# Reading an interface, side chain by side chain: a minibinder against a PTS component

Let's begin with a phenylalanine. It sits in a loop of our target, right beside a proline, in a site that also offers methionines, histidines and several acidic side chains. The target is the PTS system IICBA component from Enterococcus gallinarum, and our sequence may be just one domain of it.

Here is the target: MFFSKKNWLQAPASGNVLPIEEVGDAVFSSKMMGGGFAITEHDGQVFAPVSGIVQDIFPTKHAISLKTDHGAIVLLHMGLETVEMKGAPFTILVEKGQRIQPSDLLAQMDIAALEEADKDSVLIVVLVESDGTLKNEKGHVHFGEKLFHYKSFV

And here is the starting minibinder, 89 residues long: EPAFSAFVNEREEDGKKVALLILEGAMLDSDGKKIPNPSFVLRSPFTVTIGKDSVTFRYTDPKTGEDKQVRVPLSDLFDEVKEQLRKLQ

Predicted structure:
Amino acid sequence: MFFSKKNWLQAPASGNVLPIEEVGDAVFSSKMMGGGFAITEHDGQVFAPVSGIVQDIFPTKHAISLKTDHGAIVLLHMGLETVEMKGAPFTILVEKGQRIQPSDLLAQMDIAALEEADKDSVLIVVLVESDGTLKNEKGHVHFGEKLFHYKSFV
Amino acid sequence: EPAFSAFVNEREEDGKKVALLILEGAMLDSDGKKIPNPSFVLRSPFTVTIGKDSVTFRYTDPKTGEDKQVRVPLSDLFDEVKEQLRKLQ
């Protein structure tokens, strides 16, 4: 027998919350990669939604994967169709293998550059190959607020 | 010029490796036209074969049950992506 524990992903930015099903990209909105949520109308500061380690930083800097303390994988995806910008709007402030705590600053998104390029700046949080529940749909949230709960086995 | 990024997540399920592959990038069709929605997601079972000039992904279409393949030129892949794909061969 094993026990499950309720865990939280926190808001990685201050802005407006939406369920992942409402993201304007079918791969995310259909949960092909997993469940999650997104933040819109944020200022481009990206904070850790959970404690763990930086598993990987994508070559184009548009996404970061995190491994939580209990082994879950969380993908932070910055914008839509942003890989073609080849990292230009993104500054990564962490390294692969670095330990992170909730609300540590991980990256910065150049919102003005994204807008100039006509790119959606939505910040997407995916619980890879798993799912959970968005606690409450609030119009606006502050970074560090617990938003998305899921179970892990302990 | 590299145009694709990839994320690979591997785990064990019932003693078997299961992988999720996410490819993102600017893709062109056979006429050179930009393809909308450039994300491409595969979940096991699929195979990756790295050839001389291209990488071939083979999978079964979950909607139709048909076997399919997609080829991406090696010149379109970042070196980091090539390294990740080698682990899946």

That phenylalanine is the target's F58. The binder meets the site with three strands, a helix and nearby loops, and each design we look at mutates the best design so far and is compared with it. Every structure and every effect on binding here is computed, and none is measured.

## L20->F and G25->K

We start with L20->F and G25->K together, and the design is predicted to bind far worse. The binder's L20, on the second strand, rests against target M33 and E129, while G25, in the following loop, only grazes target V83. The mutant has no reliable placement on the target, so we have no new contacts to read. A bulkier ring may crowd the interface, or the loop may need glycine's flexibility, but we can't tell which mutation does the damage. We keep the starting design.

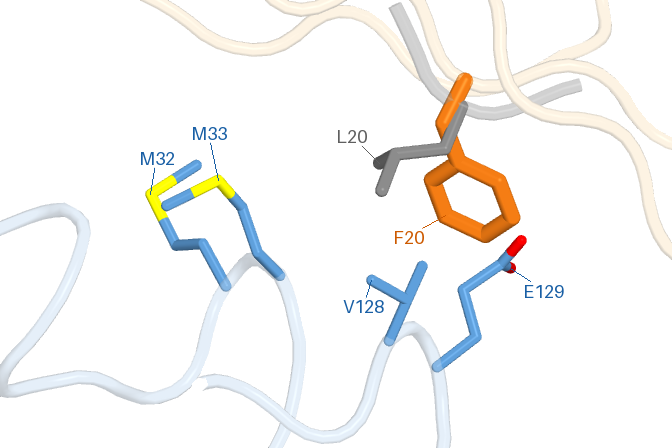
L20->F is laid onto the earlier design's pose, with the old side chain in gray, the new one in orange, and target M32, M33, V128 and E129 in blue. Here and below, any dashes link polar atoms that lie close in one sampled model; only those that persist from model to model count as bonds in the text.

## R11->E and A26->L

With R11->E and A26->L, predicted affinity is far lower. On the binder's first strand, R11 forms a salt bridge with target E129, whereas the loop residue A26 has no lasting contact. Here too, the modelled complex is too uncertain to interpret. Putting one carboxylate opposite another suggests repulsion, although the larger side chain at position 26 could also contribute. Neither mutation is kept.

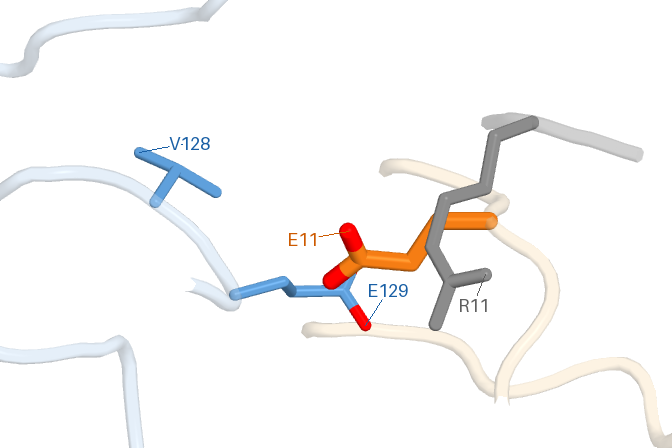
R11->E is superimposed on the earlier design's pose beside target V128 and E129.

## F4->V and F40->L

Now we trim two binder phenylalanines, F4->V and F40->L, and the modelled interaction gets stronger. Position 4 lies in a loop and position 40 on the third strand, and neither touches the target consistently, before or after. What does appear is a contact between binder S5 and target V83. Perhaps the smaller side chains let the binder settle differently, but the contacts don't really explain the gain. We carry both mutations forward.

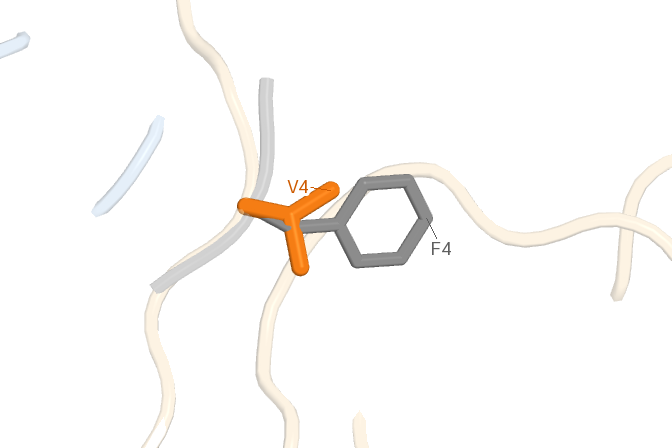
F4->V is shown with no target residue near enough to be drawn.

## V41->F and R43->M

The design with V41->F and R43->M, both on the third strand, is predicted to bind worse. Binder V41 lies against target M32, and phenylalanine reaches both M32 and M33. Binder R43, however, makes a hydrogen bond to the backbone of target M32 and a salt bridge to E129, where methionine merely leans on E129.

New hydrogen bonds form elsewhere, from the backbone of binder P2 to target K86 and from binder N9 to target Q55. One reading is that arginine's polar contacts are worth more than all these additions, though the ring could also be a poor fit. We leave this pair behind.

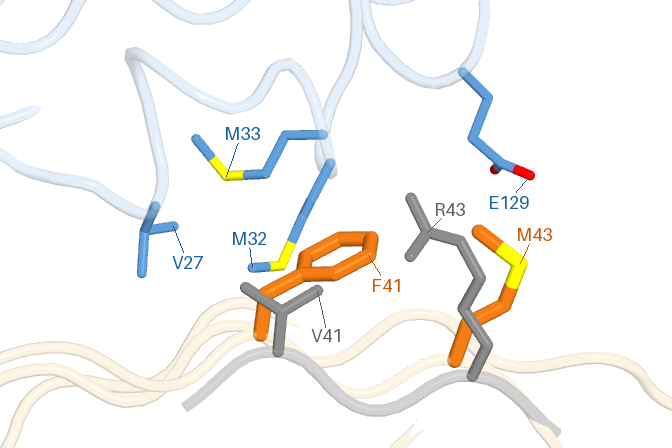
V41->F and R43->M appear with target V27, M32, M33 and E129.

## R11->L and E80->R

Combine R11->L with E80->R, and predicted affinity is lower. In the binder's helix, E80 touches target P59, and arginine keeps that contact while adding a salt bridge to target D56. Leucine at binder position 11 still touches target E129 but cannot pair with its charge. So we trade one salt bridge for another and come out behind. Both designs that replace R11 lose ground, which suggests its charge is useful, but each has a second mutation. The best design so far stands.

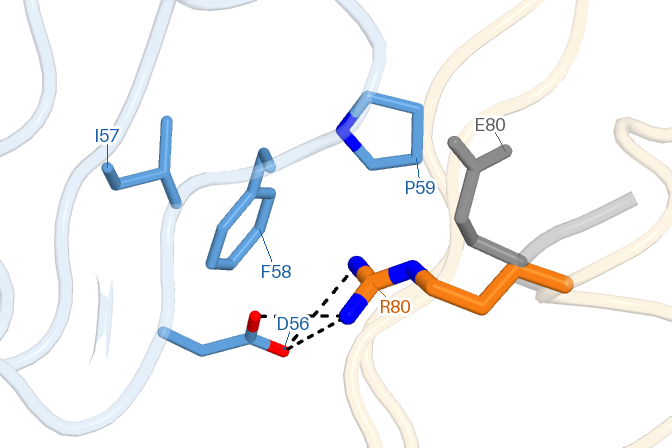
E80->R is shown alongside target D56, I57, F58 and P59.

## Q84->H

A single mutation in the helix, Q84->H, leaves predicted affinity about the same. Binder Q84 hydrogen-bonds to target D56 in the starting design, but in the best design so far it only brushes that residue, and so does histidine. Such a marginal contact probably has little to win or lose from this swap. We stay with glutamine.

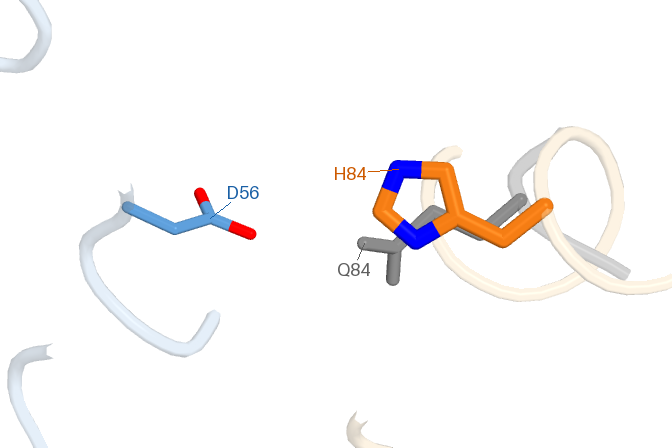
Q84->H is drawn next to target D56.

## S5->N and F7->Q

When we make S5->N and F7->Q on the first strand, the modelled interaction gets much weaker. Beforehand, binder S5 touches target V83, and binder F7 nestles among target F58, S65 and V128. Afterward, no trustworthy arrangement of the two proteins emerges. A flexible, polar glutamine seems a poor substitute for an aromatic ring in those largely nonpolar surroundings, although we can't clear the asparagine. Both mutations are dropped.

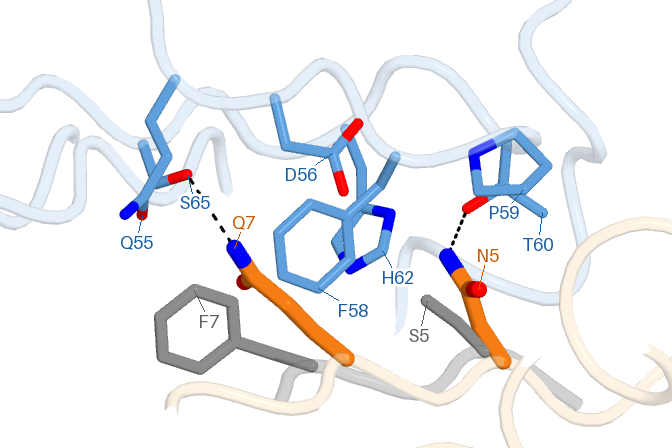
F7->Q and S5->N are shown with target residues including F58, P59, H62 and S65.

## N9->K

Further along that strand, N9->K makes essentially no difference to predicted binding. The binder's asparagine hydrogen-bonds to target E129. Lysine turns that into a salt bridge and lays its long chain against target I73 and V128, while binder F7 loses touch with target S65. The cost of immobilizing lysine and stripping away its water may offset what it gains. We keep the asparagine.

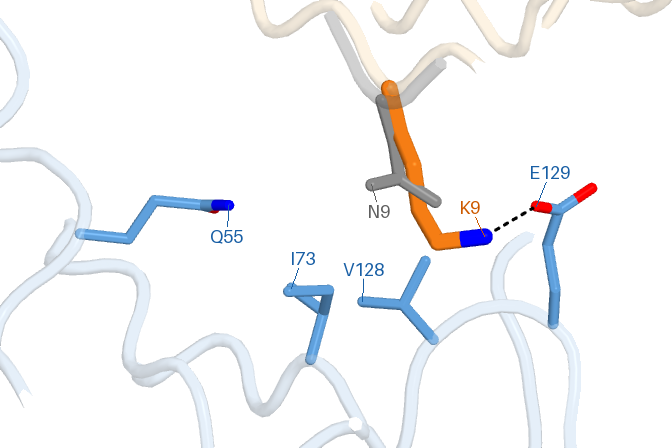
N9->K appears among target Q55, I73, V128 and E129.

## E80->M and V81->W

Back in the helix, E80->M and V81->W give a design that is predicted to bind better. Binder V81 hardly reaches target P59, but tryptophan lies against both F58 and P59. Methionine at binder position 80 keeps the contact with target P59 and adds D56. Elsewhere, binder A3 meets target K86, binder S5 shifts from target V83 to F58, and binder R11 adds packing against target E129.

Broad aromatic rings generally sit well on proline and phenylalanine, and removing a negative charge near an aspartate could help too. This design alone can't divide the credit. Both mutations join the best design so far.

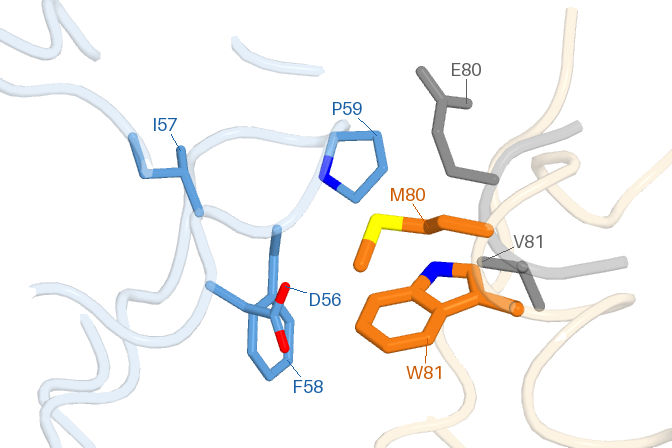
E80->M and V81->W are drawn with target D56, I57, F58 and P59.

## N9->W and F78->V

Predicted affinity falls sharply with N9->W and F78->V. At binder position 9, asparagine touches target V128 and hydrogen-bonds to E129, while tryptophan spreads over I73, V128 and E129 without that bond. In the loop before the helix, binder F78 covers target P59 and T60, and valine reaches only P59.

Packing also disappears between binder A3 and target K86, binder R11 and target E129, and binder M80 and target D56. Extra bulk in one place, or missing bulk in the other, may unseat the binder. We take neither mutation forward.

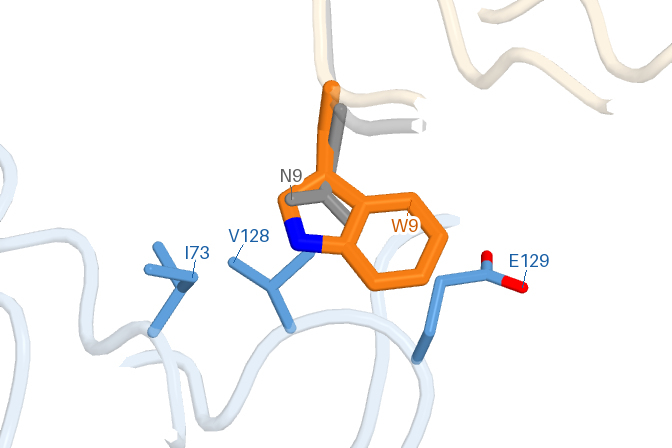
N9->W is shown beside target I73, V128 and E129.

## W81->V

Now we make W81->V while leaving M80 in place, and the design is predicted to bind far worse. The binder's tryptophan covers target F58 and P59, and valine scarcely reaches P59. The effect spreads, with binder A3, S5 and E24 losing their packing against target K86, F58 and H77, respectively.

Because only one residue changes, we can say that W81 itself matters in this background, probably by covering that loop and steadying the rest of the interface. The tryptophan stays.

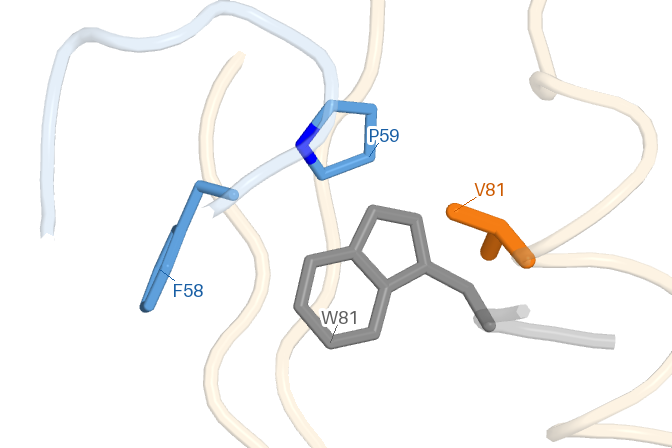
W81->V is drawn with target F58 and P59.

## I22->L

With I22->L, on the second strand, the modelled interaction gets stronger. Both side chains touch target M33, and they are the same size, differing in where they branch. Look at the neighbours, though: binder F7 and L20 now also settle against target M33. Meanwhile, binder F7 gives up target S65, and binder R11 loses its packing on target E129. Leucine's shape plausibly lets the nonpolar side chains close more snugly around the methionine. This becomes the best design so far.

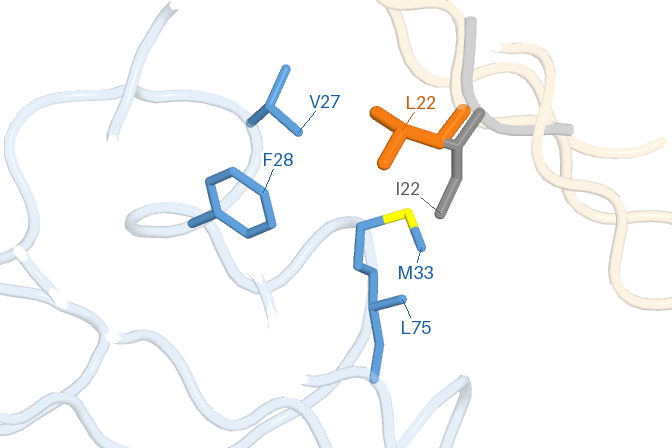
I22->L appears with target V27, F28, M33 and L75.

## P38->R

The loop mutation P38->R makes predicted affinity much lower. Binder P38 rests on target E81, and arginine instead forms a salt bridge with target E84. At the same time, binder F78 comes away from target P59 and T60, binder S5 slips from target F58 to V83, and binder R11 regains packing on target E129. Proline's rigidity may hold the binder in register, or the new salt bridge may draw it out of position. We retain the proline.

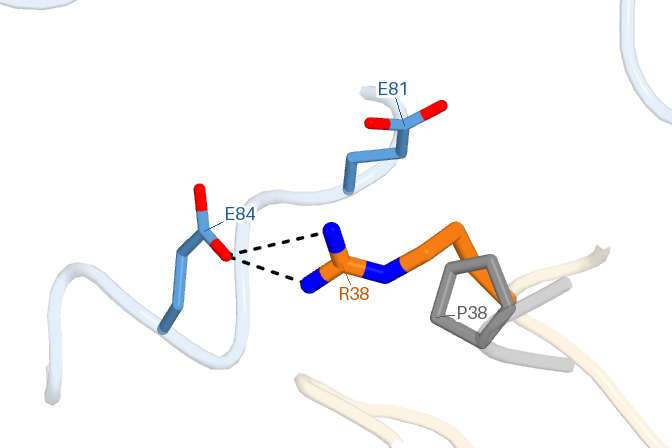
P38->R is shown near target E81 and E84.

## E24->N and R43->E

Pairing E24->N with R43->E greatly weakens the modelled interaction. Binder E24, on the second strand, hydrogen-bonds to target H62 and H77 and lies against H77 and V83. Binder R43 donates a hydrogen bond to the backbone of target M32. With both replaced, the binder can't be positioned with any confidence.

Asparagine is shorter and neutral, so it may fail to bridge the histidines. Glutamate can't donate arginine's hydrogen bond and may be repelled by target E129. Either could account for the loss, and we keep neither.

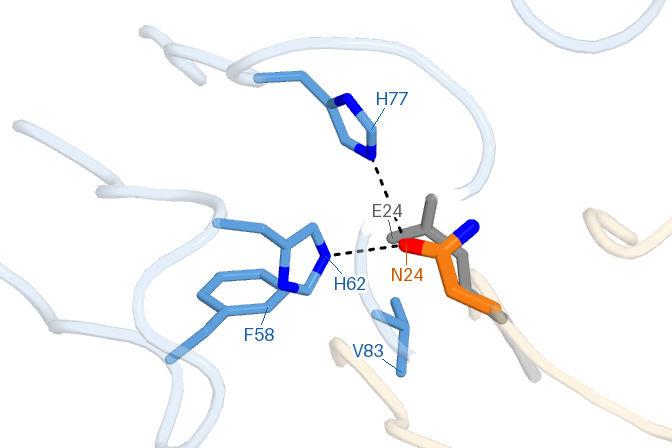
E24->N is drawn with target F58, H62, H77 and V83.

## E24->K and W81->Q

The design carrying E24->K and W81->Q is predicted to bind much worse. Lysine at binder position 24 abandons target H62, H77 and V83 for a salt bridge with D25. Glutamine at binder position 81 loses target F58 and only skims P59. Binder Q84 gains a hydrogen bond to target D56, but binder S5 and P38 lose target F58 and E81, respectively. We've seen that replacing the tryptophan alone can be costly, so we can't say how much blame falls on the lysine. Both mutations are set aside.

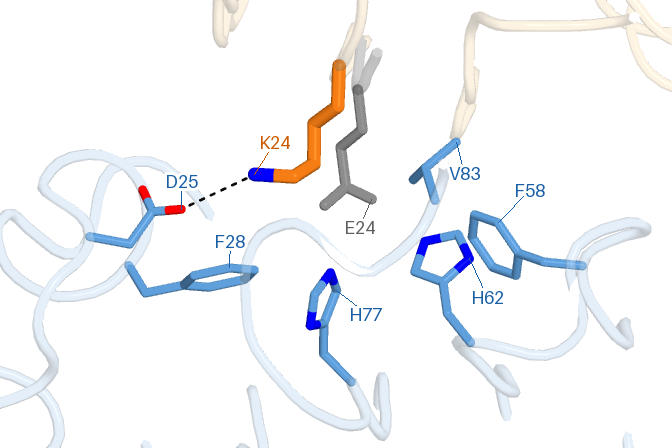
E24->K appears among target D25, F28, F58, H62, H77 and V83.

## What this target wants from a binder

The best design overall is the one that adds I22->L to F4->V, F40->L, E80->M and V81->W. It is predicted to bind far better than the start, and its interface is modelled with confidence.

Here is its sequence: EPAVSAFVNEREEDGKKVALLLLEGAMLDSDGKKIPNPSLVLRSPFTVTIGKDSVTFRYTDPKTGEDKQVRVPLSDLFDMWKEQLRKLQ

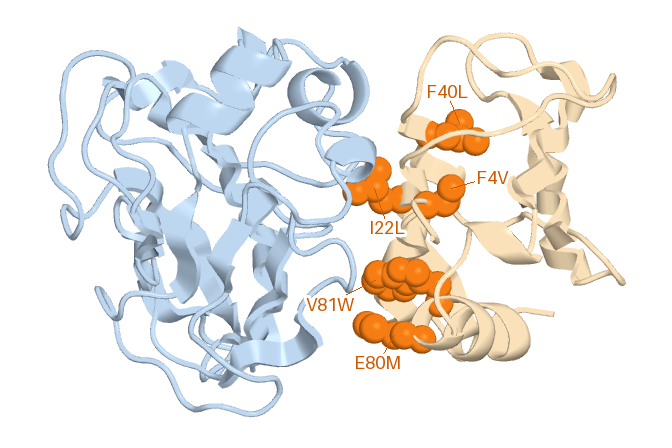
The whole final complex shows the target in pale blue and the binder in pale orange, with side chains that differ from the start as orange spheres.

So what do the predictions favor? First, they favor aromatic cover for the target's loop from F58 to T60. The clearest case is tryptophan at binder position 81, while support for the binder's F7, F78 and M80 comes from paired mutations. Second, they favor moderately sized nonpolar side chains around target M33, with leucine preferred over isoleucine at binder position 22, alongside L20 and V41. The binder's smaller V4 and L40 help as a pair, for reasons the contacts leave open.

Third, they favor keeping the polar anchors: binder E24 between target H62 and H77, binder R11 opposite target E129, and binder R43 on the backbone of target M32. None of these is mutated alone, so their individual importance is an inference. There is some freedom at binder position 9, which accepts lysine, and at 84, which accepts histidine.

Finally, the predictions argue against shrinking the interface aromatics or making them polar, against acidic side chains near target E129, and against trading the binder's P38 for arginine. And be wary of a new salt bridge that costs existing contacts, because none of the designs that gains one here is predicted to bind better.